The target was Immunity protein 50 from Actinomycetes, possibly just one domain of it.

Target sequence: MADYWDLPGLAEVYFEDSWVLDVIAQPGRVGLDMDIVLRESHPDYRPPAPGEQYCYRRGRLIFAQVRSLSWQDQGAPPATDASGDHDYGSIDEFEVEEGNFTLTGDFGTVRLTSAAPQIVWAPTAGS

Starting nanobody, numbered sequentially along the chain: EVQLVESGGGLVQAGGSLRLSCAASGSTLSIHKNRWYRQAPGKQRELVASITRRGRLSYVDSVKGRFTISRDNAENTLYLQMNSLKPEDTAVYYCWDVDLDGGPNEYWGQGTQVTVSS

Predicted starting complex, target first:
């Protein structure tokens, strides 16, 4: 059993203090819309904005070629902030076992078999 | 070299309580993410409880309501309070710490035996 930071390209992010904004399941694909904490080693890193502890960047964590999916506690309600924005907290646990992935958080528990996940970053205004 | 040290294990009758502690040898625990794992004879190591930097707690279902993970910043110590112990809780318990600010640097303890007699 391993953690997500052993996966290619994921050692540069920090999911335990990132925000999960939505979880989207489609045939063959699961995506998590997130506000992702970048580590200083990440090529897009910049110093945190005033008042923030971390550097955040919007993106989607995508599992493609999903061959099986189990989602326990699907439908748990999100937290809602004063502006009406929803979140499902962080990824509490992200277990990795040879193409088998388990993600746990306020969104429930998602177990899937798939290709290794990738992050698709939202466009930035001036990078 | 930083090494995590567990204490508080031992032999206890079913229904009893133990409090496990974990501290870093020659340093302090990271405050990013901490976990307790256990490994029973002939079984794989399993996650028991976790606490995140923001204090979010999670537990495996078999210990919910009986075990409590906590962290004492003044003592730089991770705890596992284990109440209503059952024979199936018999295992070696390991603390785990990760320093996430400098990159994911994981640290494991050597383990402490918990034995629950029926």
């Amino acid at each position: 059993m391993a953690d997500y930071w052993d996966l290619p390209g994921l050692a540069e992010v920090y999911f335990e203090d990132s925000w999960v904004l939505d979880v989207i399941a489609q045939p063959g694909r699961v995506g998590l819309d997130m506000d992702i904490v970048l580590r200083e080693s990440h090529p897009d890193y910049r110093p945190p904005a005033p008042g923030e502890q971390y550097c955040y960047r919007r993106g989607r964590l995508i599992f493609a070629q999903v061959r099986s999916l189990s989602w326990q506690d699907q439908g748990a309600p999100p937290a809602t902030d004063a502006s009406g924005d929803h979140d499902y907290g962080s990824i509490d646990e992200f277990e990795v076992e040879e193409g088998n992935f388990t993600l746990t958080g306020d969104f429930g528990t998602v177990r899937l078999t798939s290709a290794a996940p990738q992050i698709v970053w939202a466009p930035t205004a001036g990078s | 070299e930083v090494q995590l040290v567990e204490s508080g294990g031992g032999l206890v009758q079913a229904g009893g309580s133990l409090r496990l502690s974990c501290a870093a040898s020659g340093s302090t625990l990271s405050i990013h993410k901490n976990r307790w794992y256990r490994q029973a004879p002939g079984k794989q190591r399993e996650l028991v409880a976790s606490i995140t930097r923001r204090g979010r707690l999670s537990y495996v279902d078999s210990v919910k309501g009986r075990f409590t993970i906590s962290r004492d910043n003044a003592e730089n110590t991770l705890y596992l309070q284990m109440n209503s112990l059952k024979p199936e809780d018999t295992a070696v318990y390991y603390c785990w710490d990760v320093d996430l600010d400098g990159g994911p640097n994981e640290y494991w303890g050597q383990g402490t035996q918990v034995t629950v007699s029926s």

However plausible they look, the structures and binding effects described here were computed, not measured.

The first mutant, L100T, was predicted to bind worse than the starting nanobody. Leu100 in CDR3 had rested against the target's Trp5, Tyr14 and Arg39, with a backbone hydrogen bond to Arg39. The threonine version could not be placed reliably, perhaps because a short, polar side chain covers too little of those aromatic rings.

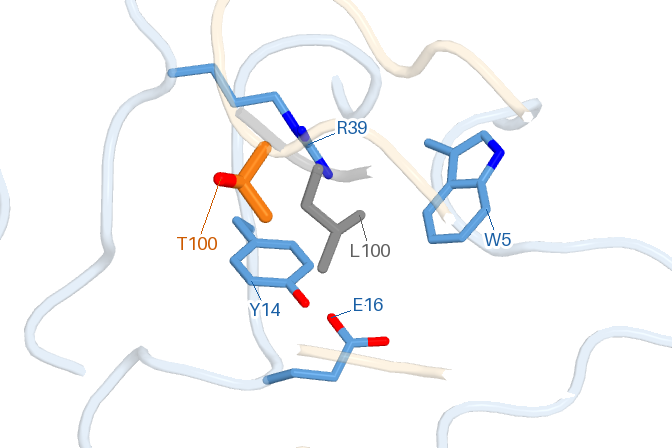
L100T beside target Trp5, Tyr14, Glu16 and Arg39, with the old side chain in gray, the new one in orange and target residues in blue. Here and below, any dashes link polar atoms that lie close in one sampled model; the description keeps to bonds found in a majority of the models.

L100P was predicted to be strongly deleterious, and no dependable binding pose emerged. Proline has less reach than leucine, lacks a backbone NH and restricts the shape of a loop. It may therefore have compromised both the packing and the backbone bond to the target's Arg39.

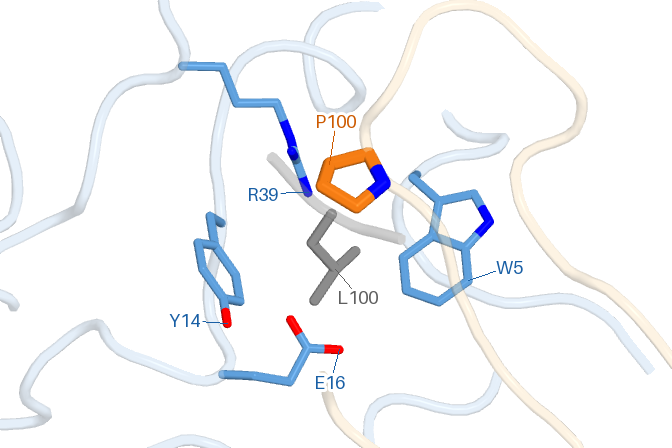
L100P laid onto the parent pose, near target Trp5, Tyr14, Glu16 and Arg39.

K33H, in CDR1, ranked far lower than the parent sequence. Lys33 had formed salt bridges with the target's Glu16 and Glu93 and a hydrogen bond to the backbone of Asp92. Histidine is shorter and mostly uncharged at neutral pH, so it probably could not tie these groups together, and the mutant's pose was uncertain.

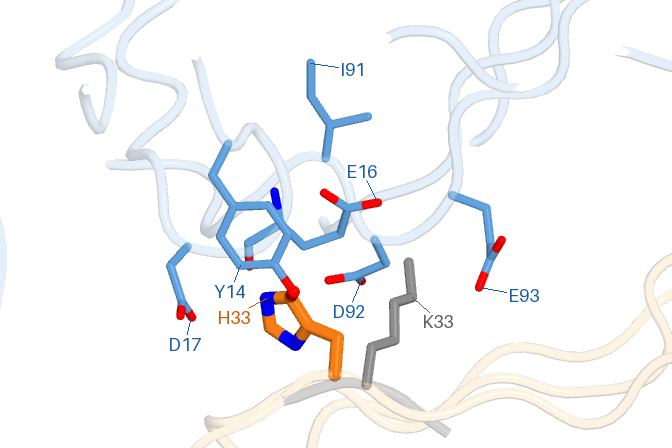
K33H among target Tyr14, Glu16, Asp17, Ile91, Asp92 and Glu93.

L100E came out behind in the prediction, without a trustworthy pose. Glutamate might seem a natural partner for the target's Arg39, but leucine's hydrogen bond there had come from its backbone. Placing a carboxylate against Trp5 and Tyr14, near the target's own Glu16, was probably a poor trade for hydrophobic packing.

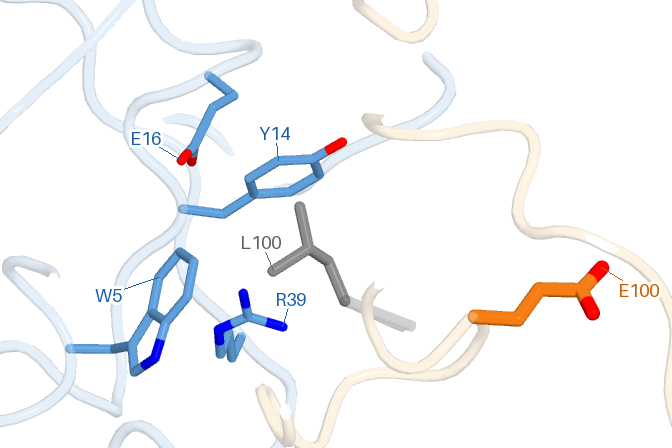
L100E superimposed on the parent pose, with target Trp5, Tyr14, Glu16 and Arg39.

R35H was predicted to weaken binding greatly. Arg35 in CDR1 had bridged the target's Asp3 and Glu93, a job suited to a long side chain with a broad, positively charged tip. Histidine offers neither that length nor a dependable charge, which may be why the model found no convincing arrangement.

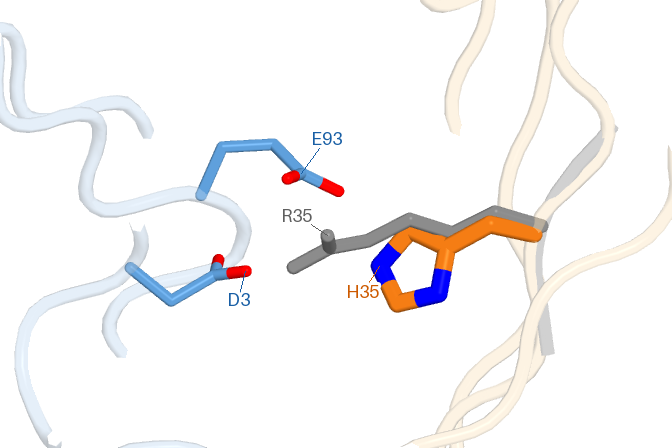
R35H overlaid on the parent pose, with target Asp3 and Glu93.

D101N ranked lower as well. Asp101 in CDR3 had only grazed the target's Arg39, so the contacts did little to explain why the mutant's pose became unreliable. The negative charge may have helped at a distance or supported the loop's shape.

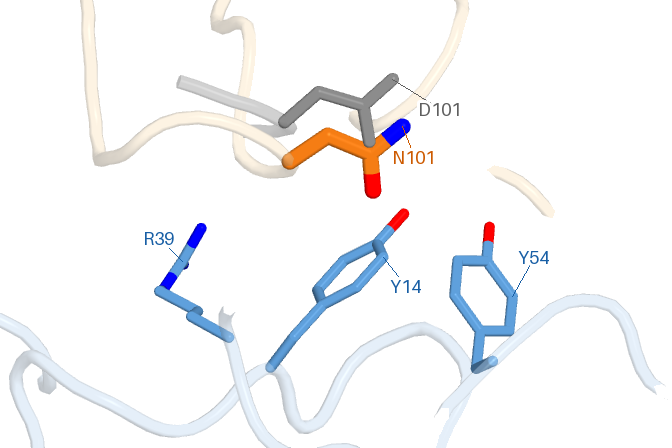
D101N near target Tyr14, Arg39 and Tyr54.

E106V was predicted to be beneficial and became the new parent sequence. Glu106 in CDR3 had packed against the target's Trp5 and hydrogen bonded to it, but also sat close to the negatively charged Asp3. Valine kept the packing without the charge, suggesting that relief from repulsion outweighed the lost hydrogen bond. Elsewhere, framework Leu47 gained contact with target Glu95, while binder Arg53 stopped packing against target Asp17.

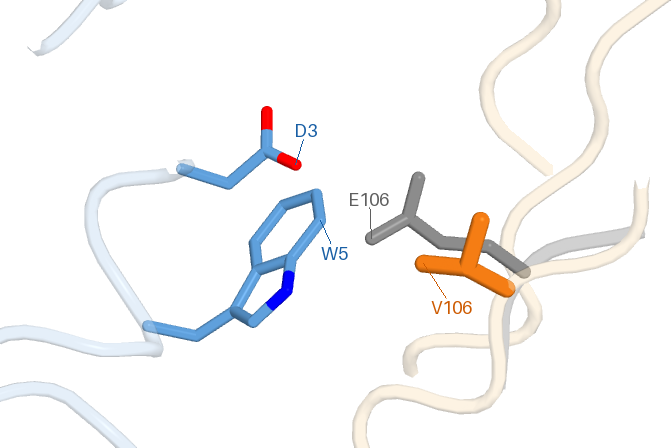
E106V next to target Asp3 and Trp5.

On that background, V98F was predicted to bind much worse. Val98 in CDR3 had been another of the side chains lying against the target's Trp5, and its replacement left no credible pose. Phenylalanine is also hydrophobic but considerably larger, so crowding around the tryptophan was a likely cause.

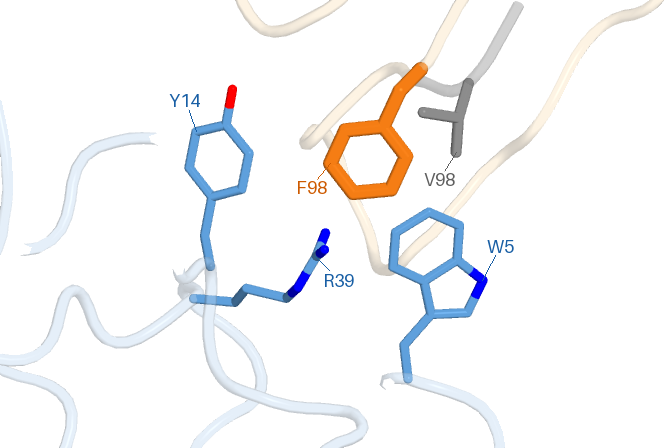
V98F with target Trp5, Tyr14 and Arg39.

D101N, now added to the Val106 parent, again came out behind in the prediction. Asp101 had no consistent target contact here, and Asn101 only brushed the target's Tyr54, but the nanobody shifted. Its Arg54 gained a salt bridge to target Asp106, while its Leu47 left Glu93 and Glu95 and its Arg53 lost a hydrogen bond to Tyr54. Any benefit from the aspartate thus appeared to be indirect.

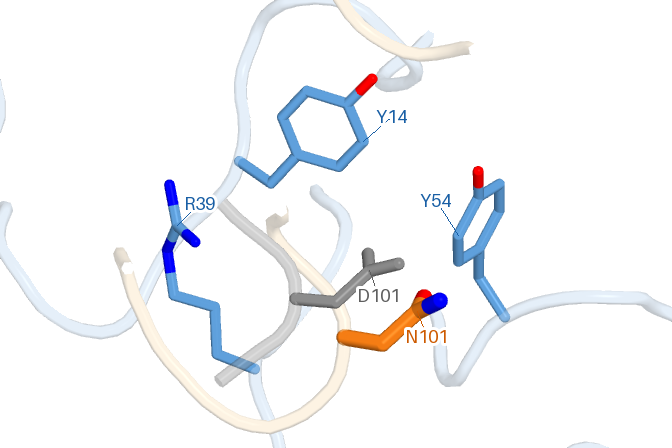
D101N in the Val106 background, near target Tyr14, Arg39 and Tyr54.

The double mutant R54N+L100I was predicted to be roughly neutral and was not carried forward. In CDR2, Arg54 had packed against the target's Asp17, formed a salt bridge with it and hydrogen bonded to Ser90; asparagine made just a hydrogen bond to Asp17. Ile100 preserved leucine's packing on target Tyr14 and its backbone bond to Arg39, as might be expected of a similar hydrophobe. Both mutations seemed tolerable together, although opposing effects could have cancelled.

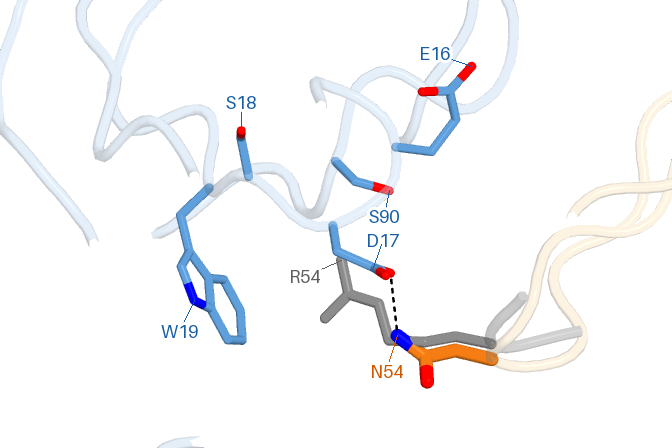
The R54N mutation beside target Glu16, Asp17, Ser18, Trp19 and Ser90.

L100D ranked far below the parent sequence, with no well-defined pose. Aspartate removed the greasy side chain that had lain against the target's Tyr14 and substituted a short, charged one. As with glutamate, the cost of pulling a carboxylate out of water next to aromatic rings and Glu16 was a plausible explanation.

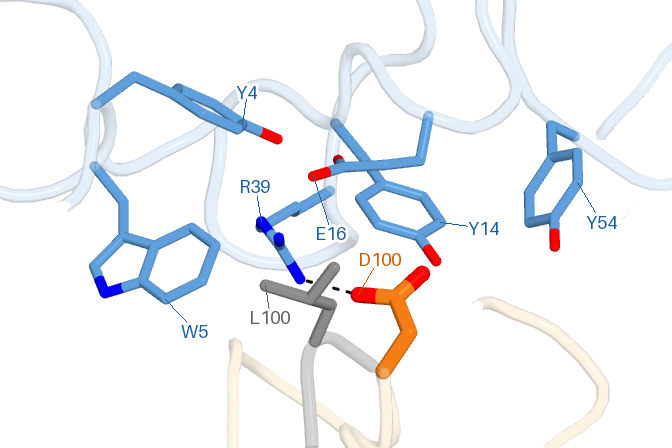
L100D among target Tyr4, Trp5, Tyr14, Glu16, Arg39 and Tyr54.

L100F was predicted to strengthen binding and joined E106V in the parent sequence. In this background leucine had packed only on the target's Tyr14, whereas phenylalanine reached Trp5, Tyr14 and Glu16. The backbone hydrogen bond to Arg39 was absent from this model, but the broad, nonpolar ring apparently more than compensated. Extra bulk seemed to fit here, unlike at position 98.

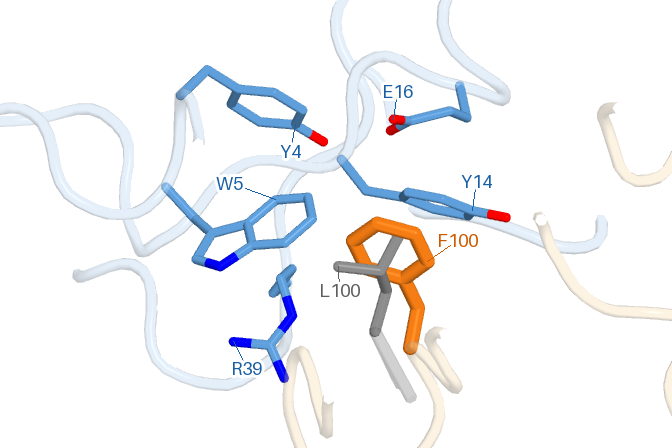
L100F with target Tyr4, Trp5, Tyr14, Glu16 and Arg39.

F100K was predicted to be severely deleterious, leaving the nanobody's placement in doubt. Lysine could in principle pair with the target's Glu16, but it gave up the ring that had also covered Trp5 and Tyr14. Together with the acidic mutants, this suggested that the site disfavored charge of either sign.

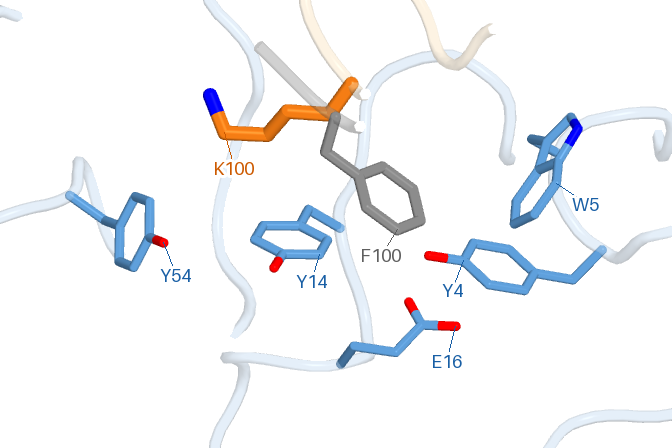
F100K laid onto the parent pose, among target Tyr4, Trp5, Tyr14, Glu16 and Tyr54.

R53K, a conservative mutation in CDR2, ranked lower than the parent. Arg53 had formed a salt bridge with the target's Asp17, while lysine hydrogen bonded to target Tyr54 instead. Binder His32 also gained a backbone hydrogen bond to target Tyr14. These new bonds may not have repaid the lost ion pair in this background, and keeping a positive charge did not by itself keep the contact.

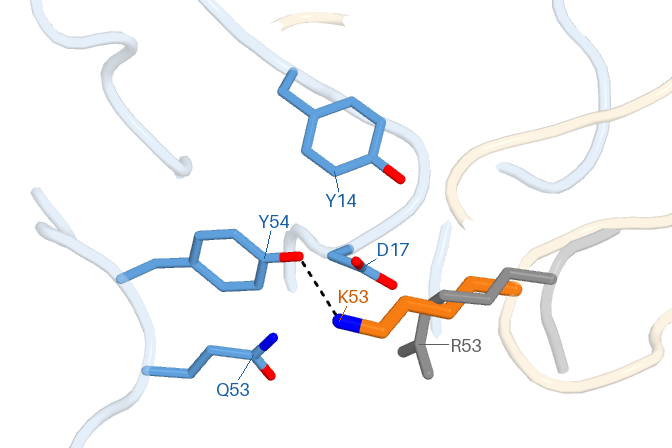
R53K near target Tyr14, Asp17, Gln53 and Tyr54.

F100H was predicted to bind worse than the phenylalanine parent. Histidine still packed on the target's Trp5 and Tyr14, exchanged Glu16 for Arg39, and hydrogen bonded to Arg39 through both backbone and side chain. Binder Pro104 picked up contact with Arg39 too. The contacts alone did not explain the drop, but a smaller, more polar ring may have been less suited to this aromatic patch.

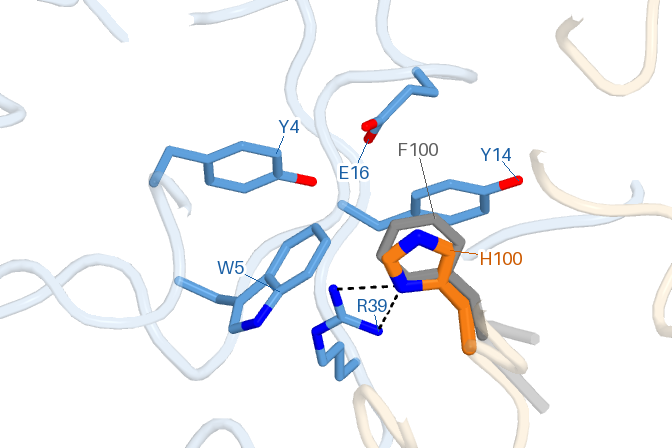
F100H beside target Tyr4, Trp5, Tyr14, Glu16 and Arg39.

R56V was predicted to weaken binding. Arg56 in CDR2 had lain against the target's Asp92 and formed salt bridges with both Asp92 and Asp106. Valine retained the packing but neither ion pair, and a hydrogen bond gained between binder Arg54 and target Ser90 apparently did not make up for them. This acidic spot seemed to prefer a positive partner.

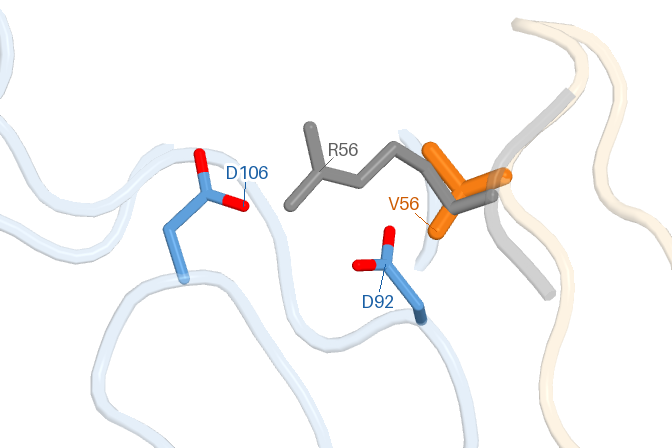
R56V facing target Asp92 and Asp106.

R53N+R56K came out ahead in the prediction, and both mutations were kept. Asn53 gave up arginine's salt bridge with target Asp17 and only lightly touched Tyr14, Asp17 and Tyr54. Lys56 kept the packing on target Asp92 and the salt bridge to Asp106, but not the one to Asp92. Binder Arg54 gained a hydrogen bond to target Ser90, and binder Asp61 lost a salt bridge with target Arg111. With mostly losses on show, the contacts did not account for the improvement, and neither mutation could be credited alone. The result did indicate that the salt bridge from position 53 was dispensable in this combination.

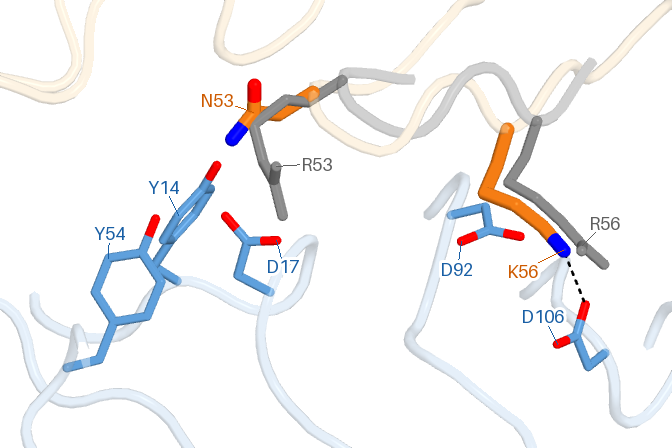
R53N+R56K with target Tyr14, Asp17, Tyr54, Asp92 and Asp106.

The best design overall carried R53N+R56K+L100F+E106V. It ranked far higher than the starting nanobody, and its interface was predicted with moderate confidence.

Its sequence was: EVQLVESGGGLVQAGGSLRLSCAASGSTLSIHKNRWYRQAPGKQRELVASITNRGKLSYVDSVKGRFTISRDNAENTLYLQMNSLKPEDTAVYYCWDVDFDGGPNVYWGQGTQVTVSS

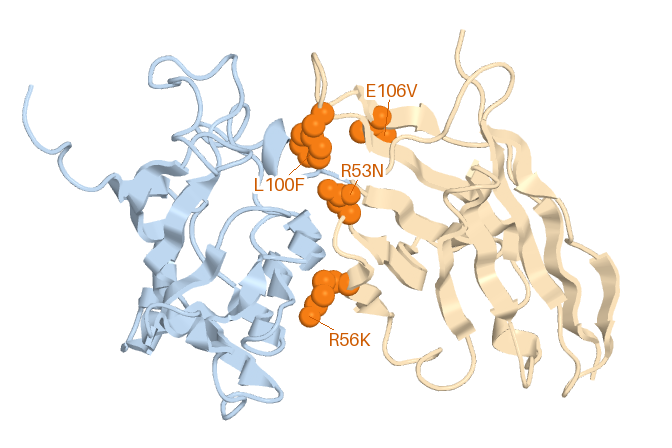
The final complex, with the target in pale blue, the nanobody in pale orange and the side chains that differ from the start as orange spheres.

Taken together, the predictions favored nonpolar CDR3 side chains over the target's aromatic patch. Binder Trp96, Val98, Phe100, Pro104 and Val106 all gathered on the target's Trp5. Phe100 also covered Tyr14 and, in the final model, again touched Arg39 and bonded to it through its backbone. Position 100 did best with a large hydrophobic ring, while position 98 preferred compact valine to phenylalanine, and position 106 preferred valine to an acid near target Asp3.

For the target's acidic surface, the predictions favored long, positively charged side chains: binder Lys33 against Glu16 and Glu93, Arg35 against Asp3 and Glu93, and arginine or lysine at 56 against Asp92 and Asp106. Binder Arg54 engaged target Asp17, Trp19 and Ser90 in the final model, although positions 53 and 54 each accepted asparagine as part of a double mutant.

The changes to avoid, by these predictions, were histidine at 33 or 35, extra bulk at 98, proline or a polar or charged residue at 100, loss of the positive charge at 56, and R53K on its own. Asp101 was also worth keeping, since asparagine ranked lower in both backgrounds even though the position made little direct contact with the target.